# Side-chain chemistry at a nanobody interface with a RelE/ParE toxin

A surface rich in charged and polar side chains is difficult to bind, because each group that leaves water needs a suitable partner. The site studied here, on a bacterial type II toxin-antitoxin system toxin of the RelE/ParE family, posed this problem across helices, a strand and an N-terminal loop.

Target sequence: MMDDQKRVTVAFYRTNLGREPVREWLKALDPADRKIVGDDLQTLEYGWPLGMPLCRAIRSHKGLWEVRSNLSSGRIARVLFCMVGGRMVLLHAFIKKTQKTPDHELNVAAKRMKGEKDD

Starting nanobody (VHH) sequence: QVQLQESGGGLVQAGGSLRLSCAASGNIDNIGRMGWYRQAPGKEREFVAGIGSGFTNYADSVKGRFTISRDNAKNTVYLQMNSLKPEDTAVYYCAAYDFLERRTYWGQGTQVTVSS

Predicted starting complex, target first:
């Protein structure tokens, strides 16, 4: 099985109502961009830990990480995640042209991360 | 659905080389990593090599002898097998991972037989 060679496993954060925001965000991307993001997530599954340019820790929020994917349009997709027991839990995703991650995006991810770690 | 078509298997003498190909077709939008597995008679299917965006990995038993590569424009992955040994004899399966469904698709396999 391909899973037996992974260092970490991607999991989608699930809300109390059973929705998976990052999964739905991926489904809404154009196919070419979805493949880019999916490939980058899998690169981390097999190669974790990895650093820039693909992945970085979010200094303002301990335990929060960011995957950065260069989309075909030249925009950068950003997927915020945390690590829980070998699972790479995808918390929140967005596309912004600026280098700085807006505070509200970080707040959404941080709130979700707290729920995953307080289980 | 995703269809995987392997080719390039056959009979080869020990020390020889083969190149396997695997073409992916169908709904491939969510296919990320692709790879090769093999199964010898009476044994479990085992990992051989995998390739994703910018990252490859190999089973220890094939490192230095096998090389995986991918042509994204053709949605095709290749396995160059050099310095083949009788213990490499197996059915080789192509695998493709759907990262959205988190599901692996398999090809039908291609036989590789290495004679001593």
């Amino acid at each position: 099985m391909m899973d037996d060679q992974k260092r970490v496993t991607v999991a989608f954060y699930r809300t109390n109502l059973g929705r998976e925001p990052v999964r739905e965000w991926l489904k809404a991307l154009d196919p070419a961009d979805r493949k880019i993001v999916g490939d980058d997530l899998q690169t981390l599954e097999y190669g974790w830990p990895l650093g820039m340019p693909l992945c970085r820790a979010i200094r303002s929020h301990k335990g929060l990480w960011e995957v950065r994917s260069n989309l075909s349009s030249g925009r950068i997709a950003r997927v915020l995640f945390c690590m829980v027991g070998g699972r790479m839990v995808l918390l929140h995703a967005f596309i912004k042209k600026t280098q700085k991650t807006p505070d509200h995006e970080l707040n959404v991810a941080a709130k979700r991360m707290k729920g995953e770690k307080d289980d | 659905q995703v269809q995987l078509q392997e080719s390039g298997g056959g009979l080869v003498q020990a020390g020889g080389s083969l190149r396997l190909s695997c073409a992916a077709s169908g709904n491939i939008d969510n296919i990320g990593r692709m790879g090769w597995y093999r199964q010898a008679p009476g044994k479990e299917r085992e990992f051989v090599a995998g390739i994703g965006s910018g990252f490859t990995n190999y089973a220890d038993s094939v490192k230095g002898r096998f090389t995986i590569s991918r042509d994204n424009a053709k949605n095709t992955v290749y396995l160059q097998m050099n310095s083949l040994k009788p213990e490499d004899t197996a059915v080789y399966y192509c695998a493709a991972y759907d990262f959205l469904e988190r599901r692996t698709y398999w090809g039908q396999g291609t036989q590789v037989t290495v004679s001593s």

All structures and binding outcomes were computational estimates, and none was measured. Residues were numbered sequentially along each chain, without an antibody numbering scheme. Each candidate carried one nanobody edit and was compared with the parent sequence, the best design up to that point.

## The CDR3 loop

F99S produced much weaker predicted binding. Binder F99 had lain against target R34, K35, G38 and Q42, on a helix, whereas the serine variant could not be docked reliably. A small polar side chain was probably a poor substitute for the ring's broad nonpolar surface.

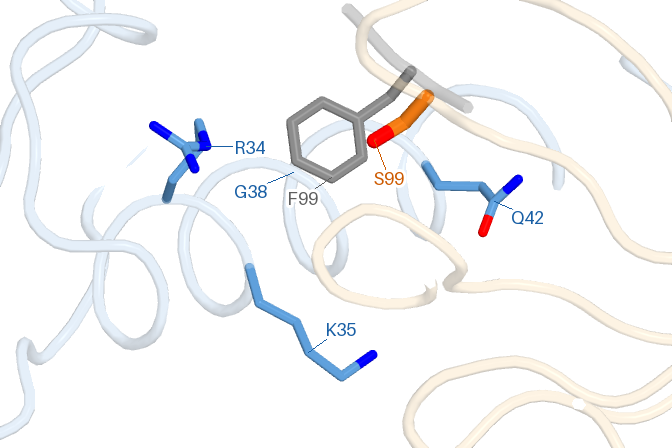
F99S beside target R34, K35, G38 and Q42, with the old side chain in gray, the new one in orange and target residues in blue. Throughout, dashed lines are the polar contacts of just the one model drawn; the text goes by what most predictions agree on, which may be fewer bonds.

L100F, compared with the parent sequence, was predicted to reduce affinity. The leucine had packed against target R23, L26 and K27, with its backbone hydrogen-bonded to R23. The variant's placement was uncertain, so a poor fit for the larger, rigid ring remained only an inference.

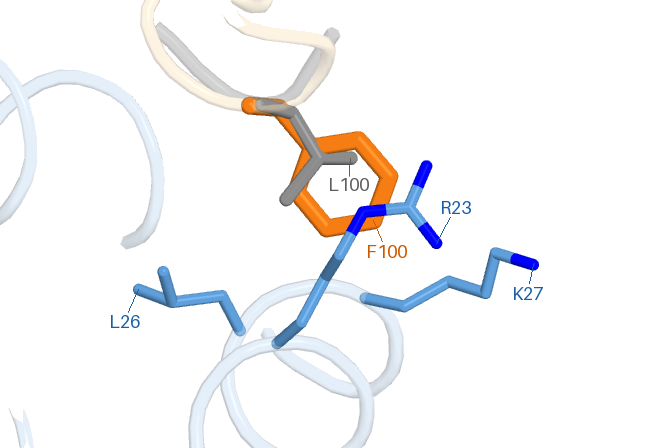
L100F with target R23, L26 and K27.

Against the parent sequence, the E101D variant roughly tied on predicted affinity. The glutamate had only grazed target R23, while the shorter aspartate formed a salt bridge with it. The pairing may have repaid little more than the cost of drawing both charges away from water. The edit was not kept.

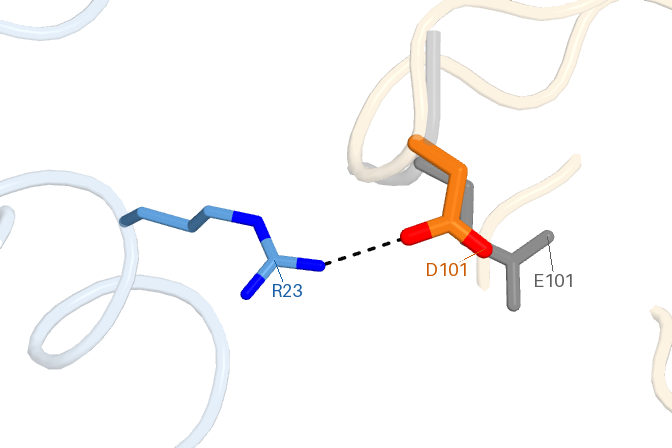
E101D next to target R23.

F99A weakened modelled binding. The ring's contacts with target R34, K35, G38 and Q42 gave way to a faint touch on target F12. Alanine is nonpolar, but its methyl group was apparently too small to cover this surface.

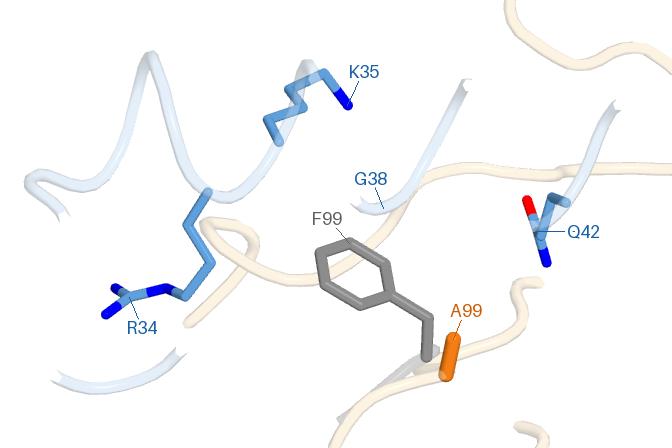
F99A with target R34, K35, G38 and Q42.

## CDR1 and CDR3 near the target's basic residues

D29K resulted in weaker predicted binding. In CDR1, the aspartate had rested on target P31, whereas the lysine brushed target R34 and K35. Binder R102 also lost its hydrogen bond to the backbone of target V10. Reversing the charge near two basic residues was plausibly unfavorable.

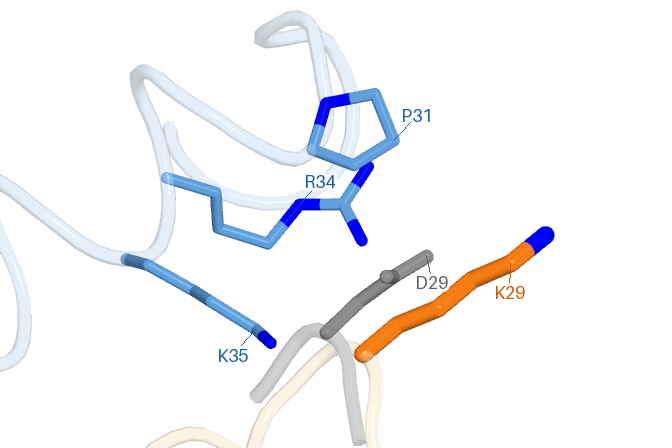
D29K near target P31, R34 and K35.

Relative to the parent sequence, F99Y was predicted to lower affinity. Tyrosine still lay against target R34 and G38 and hydrogen-bonded to the backbone of R34 and K35. However, it no longer packed on target Q42, and the bond from binder R102 to target V10 disappeared. The hydroxyl may have held the ring in a less useful position.

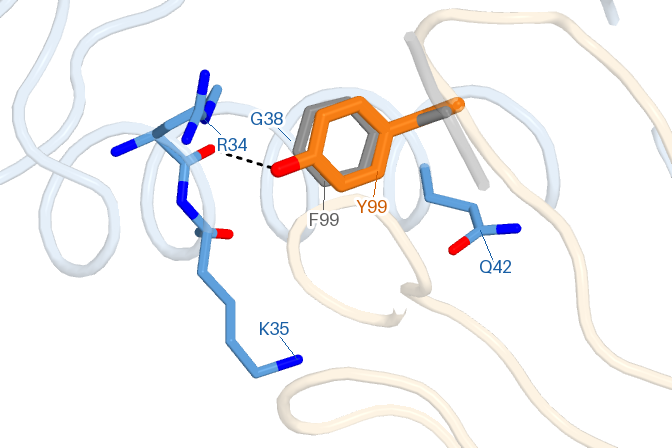
F99Y alongside target R34, K35, G38 and Q42.

The F99M variant drew about level with the parent sequence on computed affinity and was not retained. Methionine exchanged the ring's contacts for target V10 and L41. Binder L100 moved from target R23 and K27 toward R34, and binder R102 gained a salt bridge with target E20. A large, flexible, nonpolar side chain thus seemed able to replace the ring by reaching nearby hydrophobic residues.

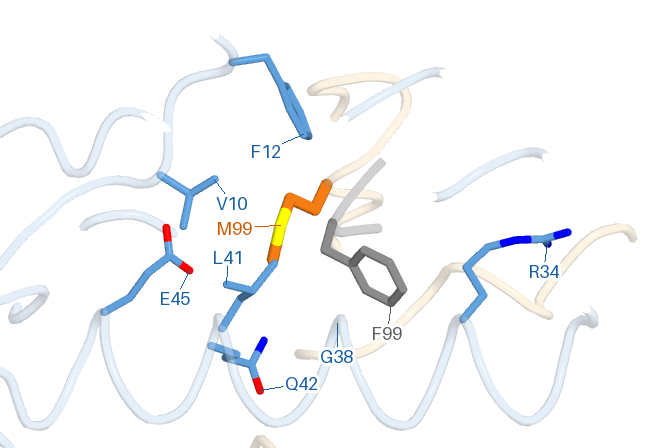
F99M among target V10, F12, R34, G38, L41, Q42 and E45.

I31R weakened predicted binding. The backbone of binder I31 had hydrogen-bonded to target K35, while arginine held no lasting target contact. Binder D29 gained a salt bridge with target R34, but CDR3 packing was rearranged, and binder Y97 left target Q42. Added positive charge may have been ill suited to this basic neighborhood.

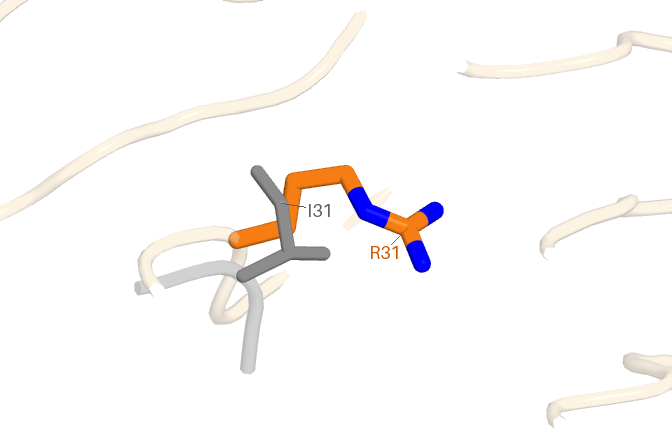
I31R, with no target residue near enough to be drawn.

## CDR2 and the target helix

G52F yielded tighter predicted binding. Glycine had made no persistent contact, whereas phenylalanine lay across target D39, Q42, T43 and Y46. The ring probably filled unused space along the helix, where even polar side chains offer carbon surface. This apparently outweighed lost contacts, including those of binder D29 with target P31 and binder Y97 with target Q42. The G52F variant became the parent sequence.

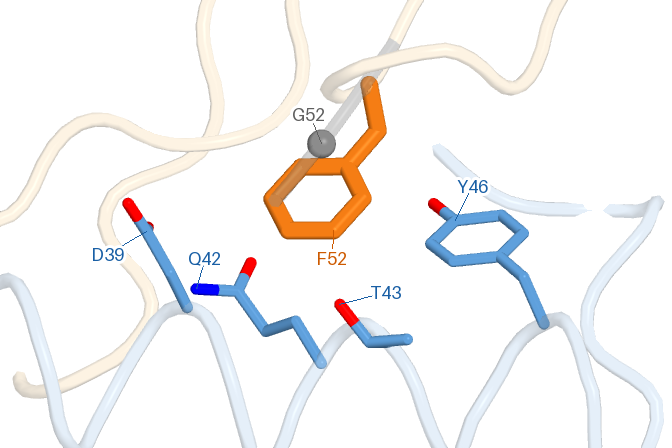
G52F against target D39, Q42, T43 and Y46.

F99H, compared with this new parent sequence, was predicted to reduce affinity sharply. Here binder F99 had packed against target V10, F12, G38, L41 and Q42, and histidine retained only G38. Its smaller, polar ring was evidently a poor match for a largely hydrophobic patch, which suggested that aromaticity alone was insufficient.

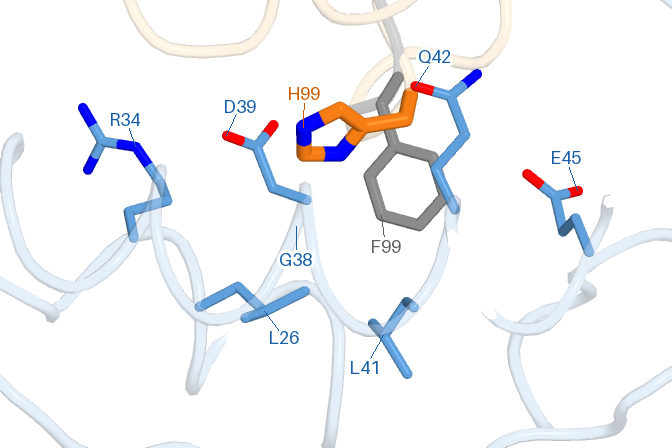
F99H amid target L26, R34, G38, D39, L41, Q42 and E45.

## Around the target's N-terminal loop and Y46

Against the parent sequence, the R33Y variant lost on predicted affinity. The CDR1 arginine had packed against target M2 and Y46, hydrogen-bonding to the M2 backbone and to Y46. Tyrosine kept the packing and added target Q5, but formed neither bond. Arginine's long reach and multiple donors probably mattered more than the extra surface.

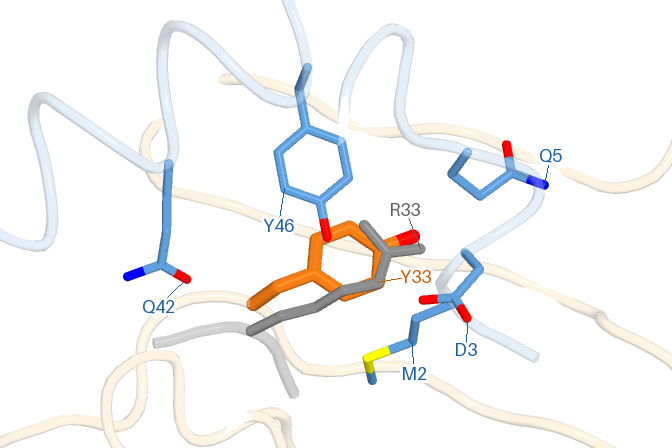
R33Y with target M2, D3, Q5, Q42 and Y46.

Y97G left modelled binding essentially unchanged and was not carried forward. The CDR3 tyrosine had rested on target M2, which glycine scarcely reached. Meanwhile, binder R102 traded its salt bridge with target E20 for one with target E45 and bonded to the target V10 backbone. Either the tyrosine contributed little overall or these changes compensated for it.

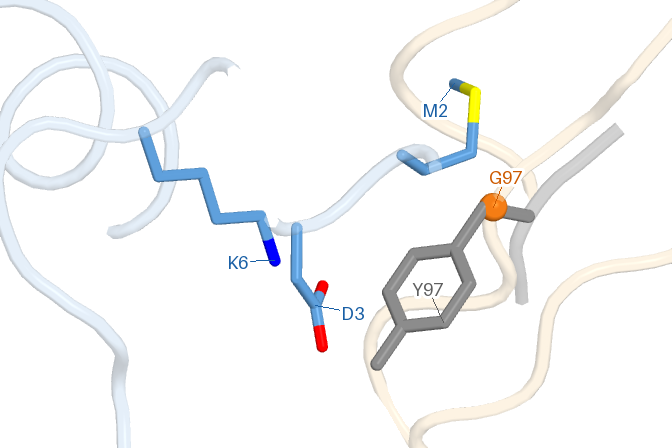
Y97G near target M2, D3 and K6.

F55S produced about the same predicted binding and was also set aside. The CDR2 ring had covered target T43 and Y46, while serine made no sustained contact. Binder F52 also slipped off target Y46, and binder Y97 gained a hydrogen bond to target K6. The packing of binder F55 therefore appeared dispensable in this background.

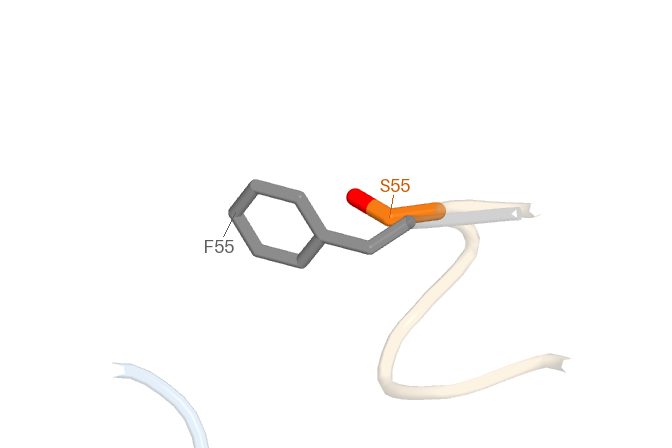
F55S with the old binder superimposed on the new pose and no target residue close enough to draw.

Relative to the parent sequence, Y97F was predicted to enhance affinity. Both rings packed against target M2, so the direct contacts did not explain the gain. Elsewhere, binder F99 added target K35 and binder R102 packed on target V10, although binder Y37 lost a hydrogen bond to the target M2 backbone. Removing the hydroxyl while keeping the ring may have eased burial beside methionine. The parent sequence became G52F+Y97F.

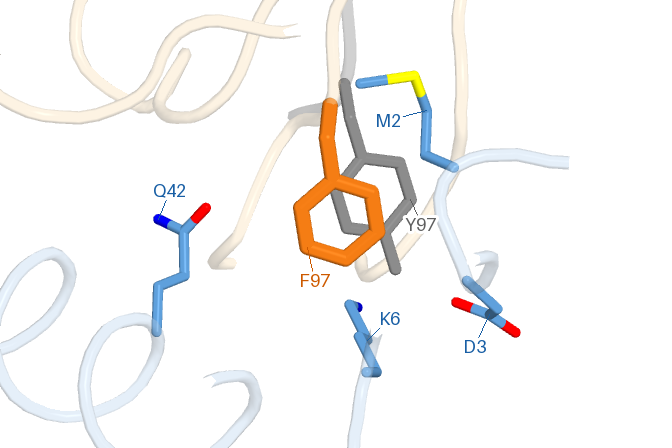
Y97F with target M2, D3, K6 and Q42.

## CDR3 and CDR1 against the helices and strand

The F99P variant lost heavily to the parent sequence on predicted affinity. Of the ring's contacts with target R34, K35, G38 and Q42, proline retained only Q42. A new salt bridge between binder E101 and target K27 did not compensate. Proline offered less nonpolar surface and may also have constrained the loop's backbone.

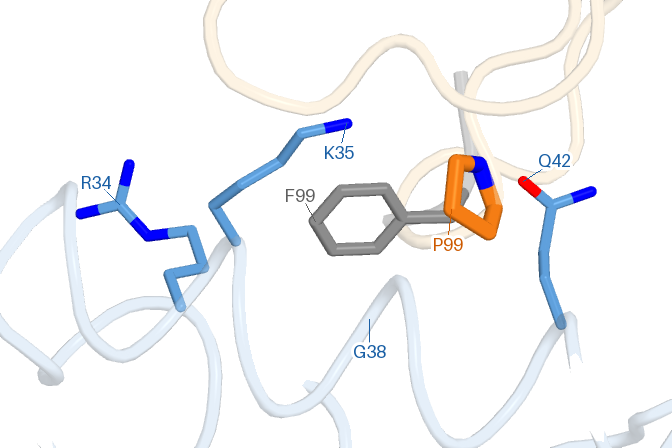
F99P beside target R34, K35, G38 and Q42.

D29N weakened computed binding. The aspartate had lightly touched target P31, R34 and K35, and asparagine still grazed P31 and K35. Hydrogen bonds from binder R33 to target Q42 and from binder Y37 to target D4 were lost. Together with D29K, this suggested that negative charge near the basic residues helped even without close contact.

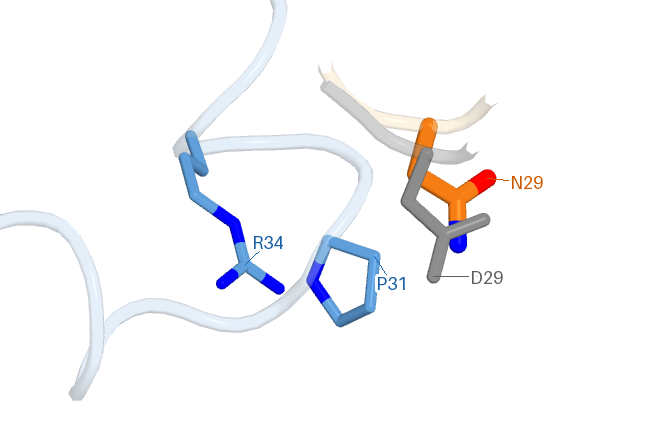
D29N near target P31 and R34.

L100D led to far weaker predicted binding. Leucine had nestled against target R23, L26 and K27, but no dependable binding arrangement emerged for aspartate, despite the nearby positive charges. Taken with L100F, this implied that the site suited an aliphatic group against target L26 and the carbon stems of the basic side chains.

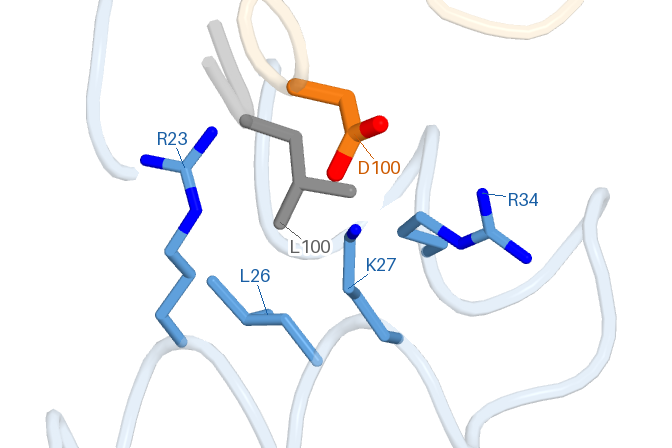
L100D with target R23, L26, K27 and R34.

R102M, compared with the parent sequence, was predicted to roughly preserve affinity and was not adopted. Arginine had packed against target V10 and F12, bonded to the V10 backbone and paired with target E45, while lying close to the like charge of target K6. Methionine kept only the packing on the strand. The lost polar attractions may have been offset by relief from repulsion and a lower cost of burial.

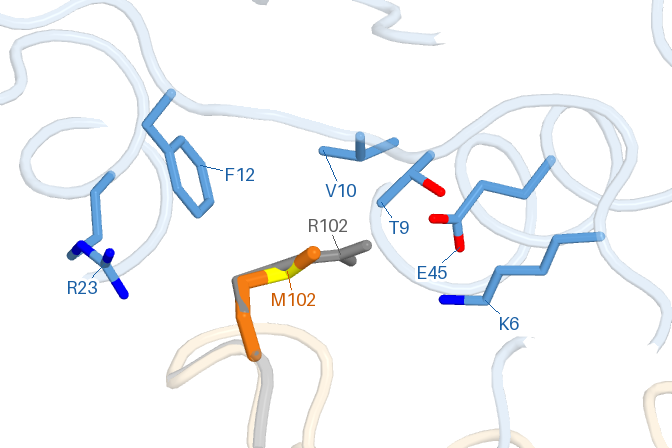
R102M among target K6, T9, V10, F12, R23 and E45.

Against the parent sequence, the G32F variant won on predicted affinity by a wide margin and was kept. The CDR1 glycine had just touched target Q42, whereas phenylalanine packed against target R34, K35 and G38. The ring probably exploited the exposed helix surface left by the target glycine's lack of a side chain. The nanobody's pose also shifted. Binder R33 gave up its packing on target M2 and its backbone bond to target Q42 but gained a salt bridge with target D4, and binder F52 regained target Y46. The improvement may therefore have reflected the whole rearrangement.

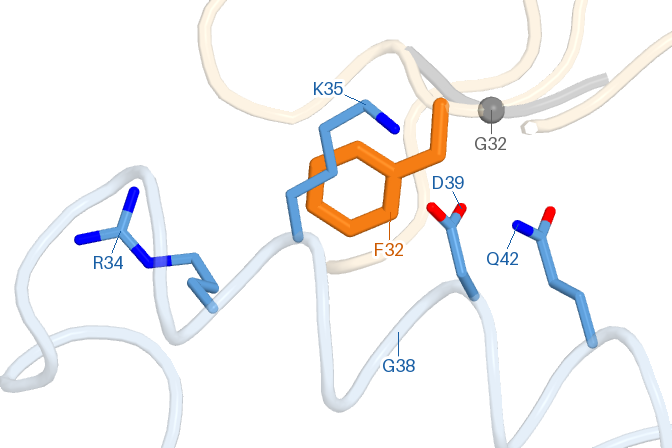
G32F with target R34, K35, G38, D39 and Q42.

## The resulting complex

The best design was G32F+G52F+Y97F. Its predicted binding was far stronger than that of the starting nanobody, and its interface was modelled with confidence.

Final sequence: QVQLQESGGGLVQAGGSLRLSCAASGNIDNIFRMGWYRQAPGKEREFVAGIFSGFTNYADSVKGRFTISRDNAKNTVYLQMNSLKPEDTAVYYCAAFDFLERRTYWGQGTQVTVSS

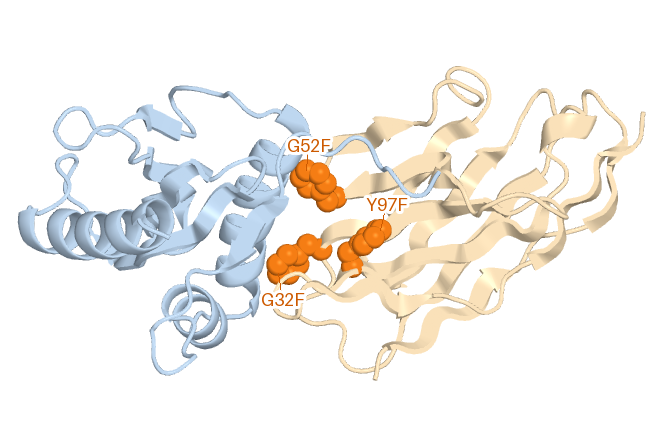
The whole final complex, with the target in pale blue, the binder in pale orange and side chains that differ from the start as orange spheres.

## What the predictions favored at this site

The predictions favored large nonpolar side chains along the target helix from R34 to Y46. In the final complex, binder F32 covered target R34, K35 and G38, binder F99 covered target G38, L41 and Q42, and binder F52 covered target D39, Q42, T43 and Y46. Two of these rings replaced glycines that had made little or no contact. Binder position 99 tolerated methionine, but not serine, alanine, proline, histidine or tyrosine. At binder position 100, leucine against target L26 and K27 was preferred to phenylalanine or aspartate.

Polar preferences were selective. The models favored arginine at binder position 33, which reached target D4 and Y46, and aspartate at binder position 29. Phenylalanine was preferred at binder position 97, although it had no clear target contact in the final pose. Binder positions 55, 101 and 102 each accepted the one substitution tested.

The predictions argued against adding positive charge at binder positions 29 and 31, near target R34 and K35, and against giving up hydrophobic packing for polar groups at binder positions 99 and 100. A new salt bridge or hydrogen bond was not by itself a reliable sign of tighter predicted binding.